# Redesigning a minibinder against a 2Fe-2S ferredoxin-type protein

The target was a 2Fe-2S ferredoxin-type domain-containing protein, represented by this sequence: MSASPASLTADETPNVTAPPSPVIRFLRGPHLLGQCAVNPGETIVEHAEACGVRLPTNCTSGTCGTCMVSLILGDVPLPEELPPGLDDWLVEEGARLGCIGKPRGDVDIDIRPPI

The starting design was a 94-residue helical minibinder: PLSAAAREALRIMIRDARAITRDDRLWDQMEDILGGNLNGFMMYVMRAMHRIEQGEDREAVLRDLAEDLARHLNYSREMLDAKAERILRWARRQ

Co-folded model of the target and the binder:
Amino acid sequence: MSASPASLTADETPNVTAPPSPVIRFLRGPHLLGQCAVNPGETIVEHAEACGVRLPTNCTSGTCGTCMVSLILGDVPLPEELPPGLDDWLVEEGARLGCIGKPRGDVDIDIRPPI
Amino acid sequence: PLSAAAREALRIMIRDARAITRDDRLWDQMEDILGGNLNGFMMYVMRAMHRIEQGEDREAVLRDLAEDLARHLNYSREMLDAKAERILRWARRQ
């Protein structure tokens, strides 16, 4: 439950003193493919869909690795227990699974796996 | 058991995994050959690459890779066989 959307229709940008909303950017190497505001609690794949960036998905549990992407900048918290599709050596290289990873703050994602 | 062509194709993908991942053109070419889903495919290839770099037996790693592709991505040995010649030709052009 968010703090009420205050006024029913005029709340889009009522408070200029608030920090800018964080942004997730989707990259392919040096090329920006799209970006959108970070929605807390939504996955990287959900953000990609919101900004028209196509990410491959095959499962939603993190077992297949299809949604593996690279965290270039920012924070995508890891689960307490790594899923089968995400090895710890890959995490050290920046790997995240787009189907379960949830960005926090400003984040840059390369849509390809790290190496 | 893997055919000789499929085995060589997987070996080439392991050998070239870093190059394919770092170059948009190579990535797109390989994704076209394999029929899509290259992200998942390359995740398993990179895991195999890492296991070989850690000293595991290459033949055992290749067998496990083929099984992972079949089990987790529905990419059967028959599909690998069907694509092997295109992968081999791709490699010769590199």

The site on the target consisted mostly of loops: Thr63 to Thr66, Pro84 to Asp87, and the tail from Ile111 to Ile115. Target Met68, Trp89, Pro113 and Ile115 offered nonpolar surface, while target Arg28, Arg112 and Asp87 supplied charge. Below, residues belong to the binder unless identified as the target's.

All structures were predicted, and every shift in binding was computed from them rather than measured.

## Design 1

The first design combined Ala17Gly, Asp23Leu, Gly40Ile and Met46Arg. Met46, in helix 3, had rested against target Pro113 and Ile115. The other contacts were faint: Ala17 with target Ile115, Asp23 with target Arg112, and Gly40 with target Gly65 and Thr66.

Predicted binding stayed about the same, and the starting design was retained. Arg46 lay against target Trp89 and Ile115 and formed a salt bridge with target Glu93, while Ile40 met target Thr66. These gains may have been offset by the loss of Trp27's contact with target Pro113 and Asn39's hydrogen bond to target Met68.

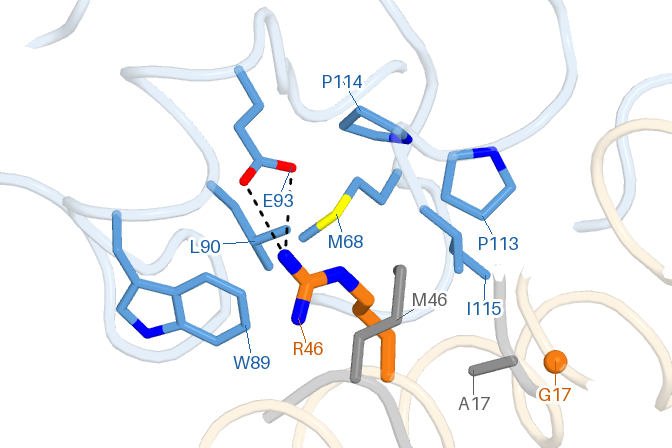
Met46Arg and Ala17Gly with target Trp89, Glu93, Pro113 and Ile115, showing old side chains in gray, new ones in orange and target residues in blue. Only one of the repeated predictions is pictured each time, with dashes for its possible hydrogen bonds; the text goes by what most predictions agree on, which may be fewer bonds.

## Design 2

Met43Thr and Tyr44Asn placed smaller, polar side chains in helix 3. Met43 had covered target Gly65 and Met68, and Tyr44 had grazed target Thr63 and Cys64.

The pair left predicted binding essentially unchanged and was set aside. Thr43 still reached target Met68 and hydrogen-bonded to the backbone of target Gly65, while Arg47 gained a bond to the backbone of target Gly85. Polar contacts perhaps compensated for the reduced bulk.

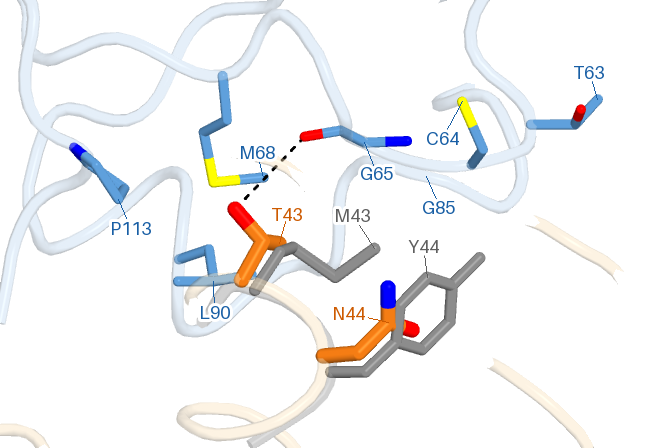
Met43Thr and Tyr44Asn beside target Thr63, Cys64, Gly65 and Met68.

## Design 3

Asp32Glu lengthened a side chain in helix 2, and Gly36Pro altered the following loop. Neither original residue had made lasting contact with the target.

Together they were predicted to boost binding, giving a new best design so far. Pro36 only brushed target Pro56 and Thr66, but Thr21, Asn39 and Tyr44 gained packing against target Pro113, Thr66 and Gly85, respectively. Proline restricts the backbone and may have steadied the loop, although its effect was not separated from that of Glu32.

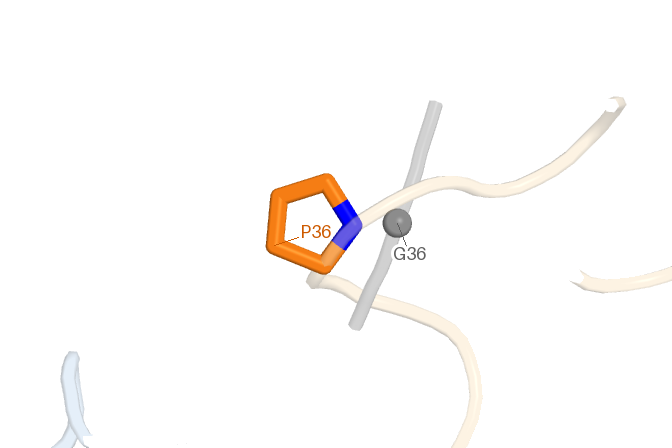
Gly36Pro, with the earlier binder superimposed on the new pose.

## Design 4

Arg18Tyr and Asp24Trp introduced aromatic rings into helices 1 and 2. Arg18 had leaned on target Ile115, and Asp24 had formed salt bridges with target Arg28 and Arg112.

These changes were predicted to diminish binding greatly and were discarded. The binder could not be placed reliably, so no new contacts could be assigned. A bulky indole may have fitted poorly between two arginines, but Tyr18 could also have contributed.

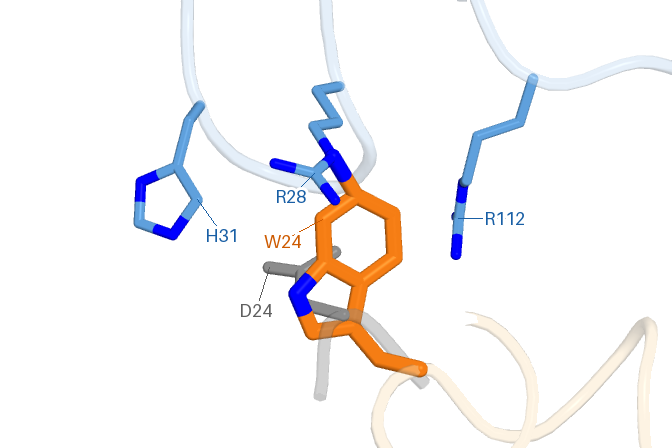
Asp24Trp with target Arg28, His31 and Arg112.

## Design 5

Arg18Lys changed the same neighbor of target Ile115, and Asn39Ser shortened a side chain in helix 3. Asn39 had touched target Thr66 and hydrogen-bonded to the backbone of target Met68 and Ile111.

Modelled binding hardly moved, and neither change was kept. Lys18 only skimmed target Ile115. Ser39 preserved the bond to target Met68, suggesting that a small hydroxyl side chain could do part of the amide's job.

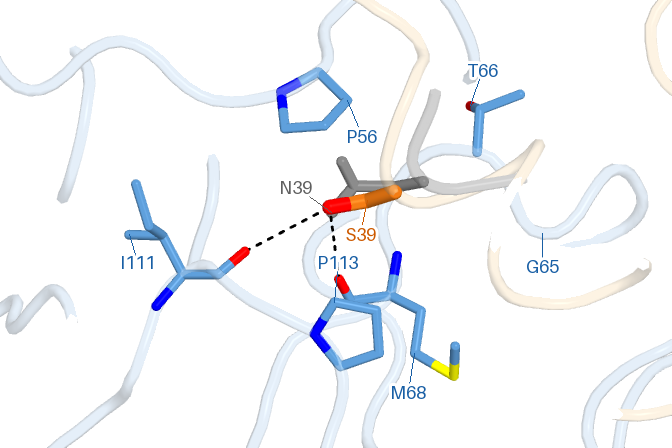
Asn39Ser among target Thr66, Met68, Ile111 and Pro113.

## Design 6

Pro36Ala was paired with His50Met. The loop proline had lightly touched target Pro56 and Thr66, while His50, in helix 3, had rested against target Trp89.

The combination was predicted to diminish binding sharply and was dropped. No dependable binding arrangement emerged. A looser loop, the loss of a contact between two rings, or both might have been responsible.

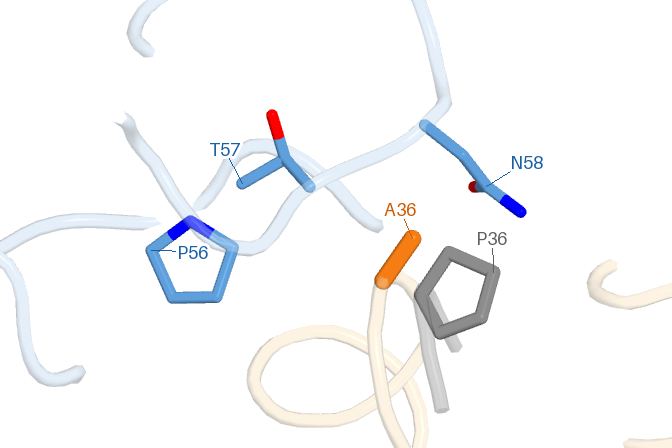
Pro36Ala near target Pro56, Thr57 and Asn58.

## Design 7

Gln29Glu and Asn37Glu added two negative charges. Gln29, in helix 2, had no regular partner on the target, and Asn37, in the loop, had just reached target Thr66.

This design was predicted to boost binding and became the best design so far. Glu37 still only grazed target Thr66, while His72 gained packing against target Thr63. Neither glutamate formed a salt bridge to the target, so their own contacts did not explain the gain.

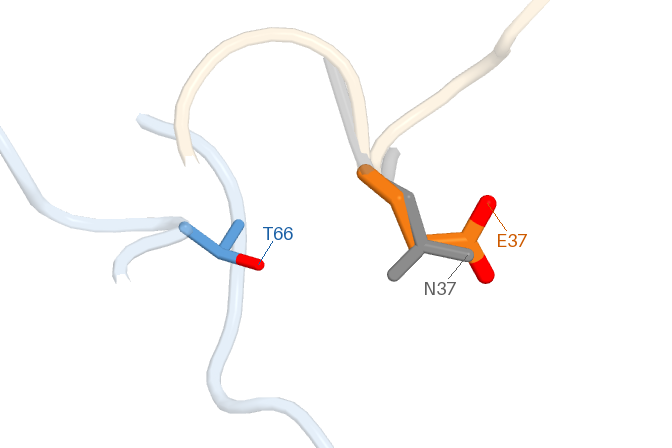
Asn37Glu beside target Thr66.

## Design 8

Asp23Ala removed a carboxylate from the loop between helices 1 and 2, where it had made marginal contact with target Arg112.

The change was predicted to diminish binding, so Asp23 stayed. Alanine kept the faint contact, but Tyr44's hydrogen bond and His72's packing, both with target Thr63, disappeared. The effect was probably indirect and dependent on context, since leucine had been tolerated here among the changes of design 1.

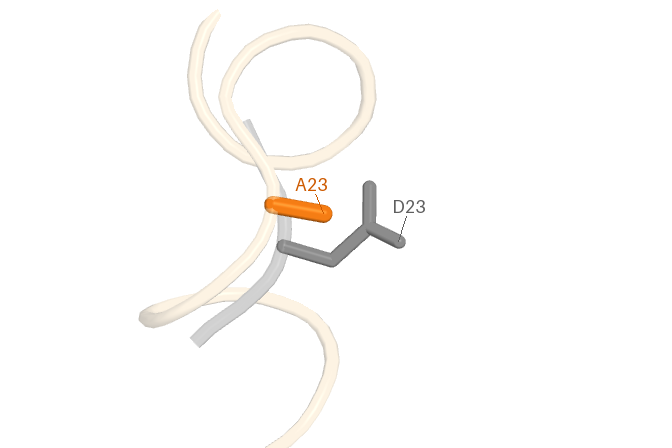
Asp23Ala in a loop of the binder.

## Design 9

Leu38Ala, in helix 3, and Met79Glu, in helix 5, replaced two hydrophobic residues that had no consistent contact with the target.

The pair was predicted to boost binding and was carried forward. Neither new residue engaged the target. Target Arg28 switched its salt bridge from Asp24 to Glu31, and Asn39 lost its packing against target Thr66. The helices may have settled differently, but the cause of the gain remained unclear.

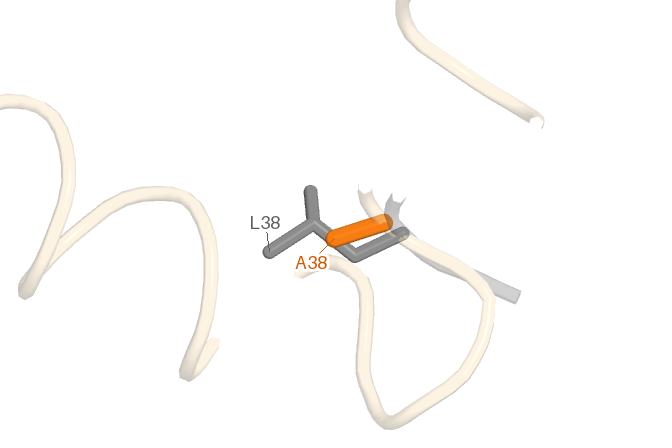
Leu38Ala in helix 3 of the binder.

## Design 10

Ala4Pro and Ala60Arg changed positions in helices 1 and 4, both outside the interface.

Predicted binding was comparable to that of the best design so far, which was retained. The new side chains also made no lasting target contacts, consistent with the neutral result.

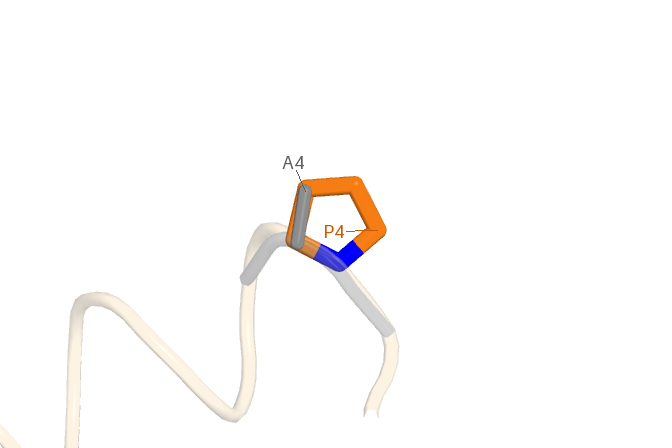
Ala4Pro in helix 1 of the binder.

## Design 11

Leu10Phe in helix 1 and Glu31Gln in helix 2 were combined with Arg77Pro and Asp81Glu in helix 5. Only Glu31 had engaged the target, through its salt bridge with target Arg28.

The set was predicted to boost binding, and all four changes were adopted. Gln31 touched target Arg28 only lightly, and Asp24 recovered its salt bridge there. The backbone of Arg22 bonded to target Arg112 and Met46 packed against target Pro113, although His72 lost hold of target Thr63. This exchange may have been favorable overall, but no single change could be credited.

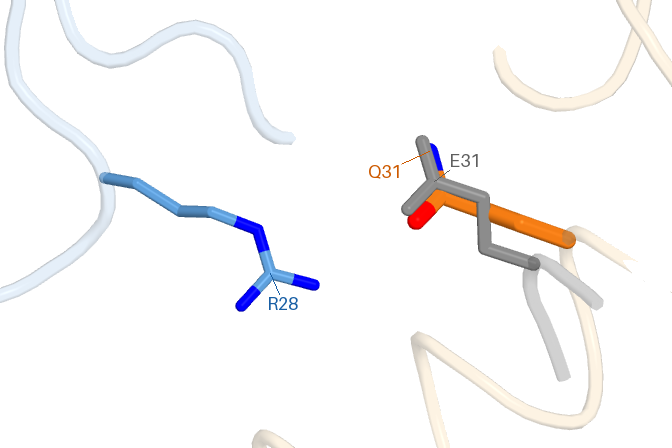
Glu31Gln beside target Arg28.

## Design 12

Leu88Val shortened a helix 5 side chain that had no stable contact with the target.

The change made little difference to computed binding and was not kept. Val88 also stayed out of the interface. Other shifts apparently balanced out: Thr21 replaced Arg22 against target Ile115, and Met46 moved from target Pro113 to target Pro114.

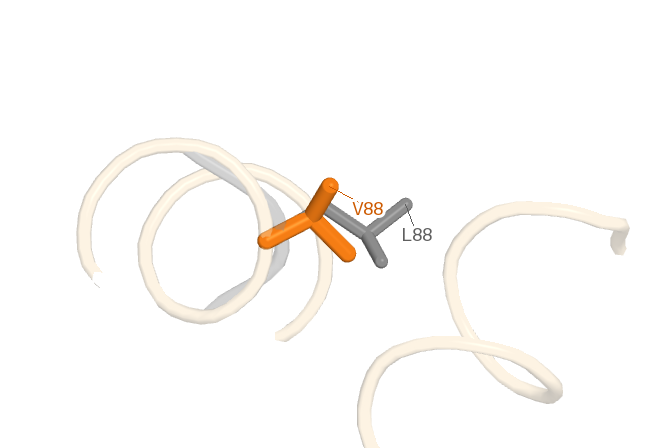
Leu88Val in helix 5 of the binder.

## Design 13

Arg22Glu, Asp23Ile, Pro36Asp and Glu37Asp came together. Arg22, in helix 1, had lain against target Ile115 and bonded through its backbone to target Arg112. The three loop residues had made glancing contacts: Asp23 with target Arg112, Pro36 with target Pro56 and Thr66, and Glu37 with target Asn58 and Thr66.

The design was predicted to diminish binding severely and was rejected. The binder shifted on the target. Asp36 formed a salt bridge with target Arg54 and Ile23 met target Ile115, but Arg18, Thr21 and Glu22 lost contacts with the target's tail. The new interactions probably could not repay that loss.

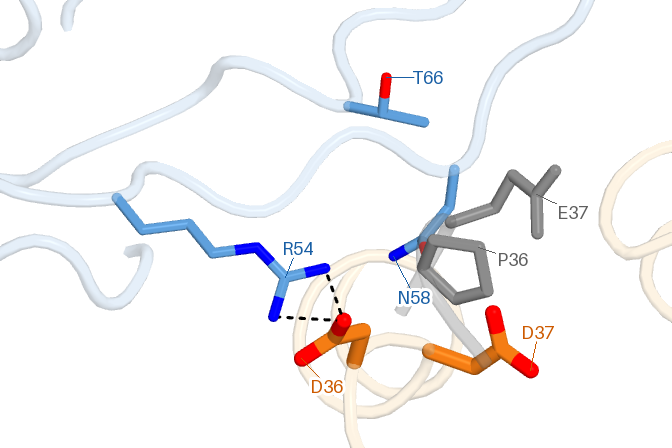
Pro36Asp and Glu37Asp with target Arg54, Asn58 and Thr66.

## Design 14

Asp24Glu added one methylene group to the helix 2 residue that had formed salt bridges with target Arg28 and Arg112.

This change alone was predicted to boost binding, producing a new best design so far. Glu24 exchanged both salt bridges for a hydrogen bond to target His31, and the backbones of Thr21 and Arg22 released target Arg112. The longer reach may have suited the histidine, though the contacts did not fully explain why the trade was favorable.

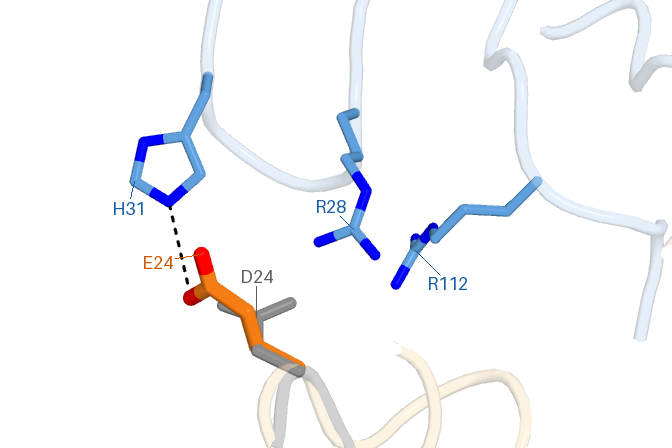
Asp24Glu among target Arg28, His31 and Arg112.

## Design 15

Asn39Ile replaced an amide with a branched hydrocarbon. Asn39 had hydrogen-bonded to the backbone of target Met68 and Ile111 and rested against target Pro113.

Isoleucine was predicted to diminish binding greatly, so Asn39 remained. Ile39 packed against target Pro56, Thr66 and Pro113, but both hydrogen bonds vanished, as did the bond from Glu24 to target His31. Unlike serine in design 5, isoleucine offered no polar group, probably leaving the target's backbone without a partner.

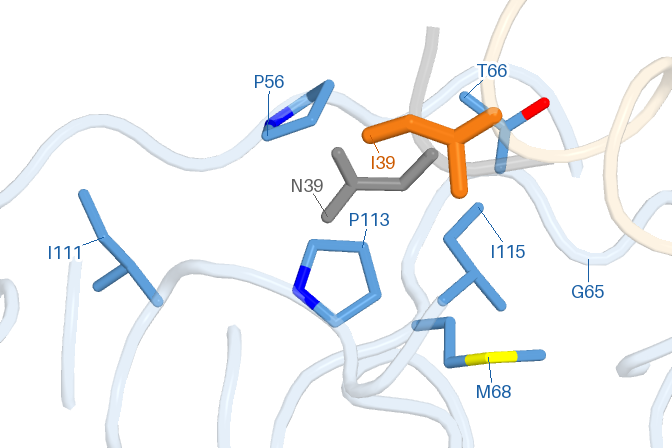
Asn39Ile with target Pro56, Thr66, Met68, Ile111 and Pro113.

## Design 16

Asp28Glu lengthened another acidic residue in helix 2, one that had formed a salt bridge with target Arg28.

The change was predicted to diminish binding and was not adopted. Glu28 made only slight contact with the arginine, and the salt bridge was gone. Because the charge was unchanged, the longer side chain probably misplaced the carboxylate.

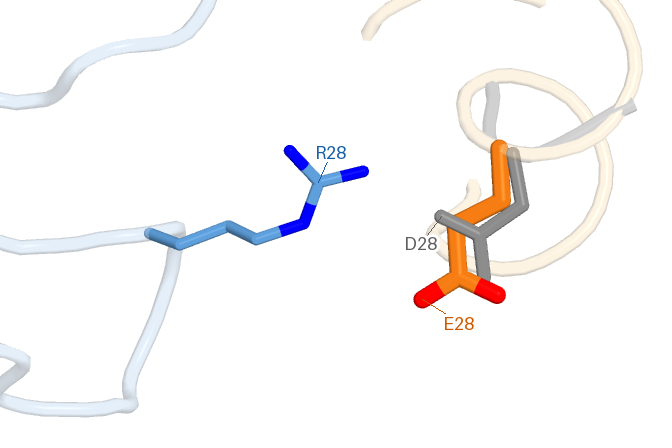
Asp28Glu beside target Arg28.

## The final design

Design 14 was the best overall and was predicted to bind far better than the starting design. It carried Leu10Phe, Asp24Glu, Gln29Glu, Glu31Gln, Asp32Glu, Gly36Pro, Asn37Glu, Leu38Ala, Arg77Pro, Met79Glu and Asp81Glu, and its interface was modelled with confidence.

Its sequence was: PLSAAAREAFRIMIRDARAITRDERLWDEMQEILGPEANGFMMYVMRAMHRIEQGEDREAVLRDLAEDLARHLNYSPEELEAKAERILRWARRQ

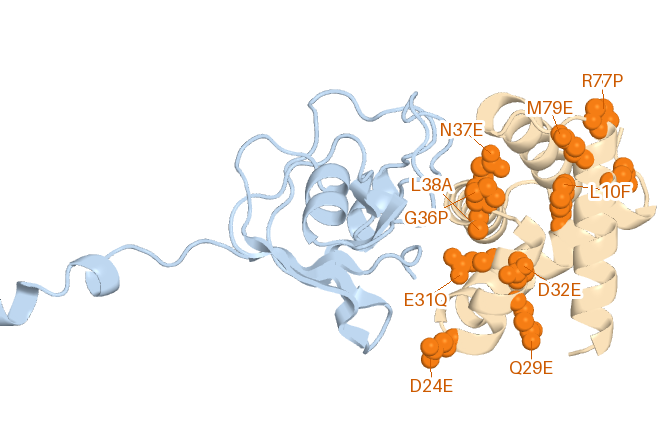
The final complex, with the target in pale blue, the binder in pale orange and side chains that differ from the start as orange spheres.

## What this target wants from a binder

In helix 3, the predictions favored a small polar residue at position 39 that could bond to the target's backbone. Around it, Met43 covered target Gly65 and Met68, Tyr44 bonded to target Thr63, Met46 and His50 met target Trp89, and Arg47 paired with target Asp87. Positions 43, 44 and 46 tolerated polar replacements in combined changes.

In helix 2, the predictions favored acids of particular lengths: glutamate at 24 to reach target His31, and aspartate at 28 to pair with target Arg28. Trp27, together with Arg18, Thr21 and Arg22 of helix 1, supplied packing surface for the target's tail. Proline at 36 appeared worth keeping, although it was never tested alone.

The predictions disfavored isoleucine at 39, glutamate at 28 and alanine at 23. They also weighed against aromatic residues at 18 and 24 together, the joint replacement of Pro36 and His50, and gaining a salt bridge while losing helix 1's hold on the target's tail.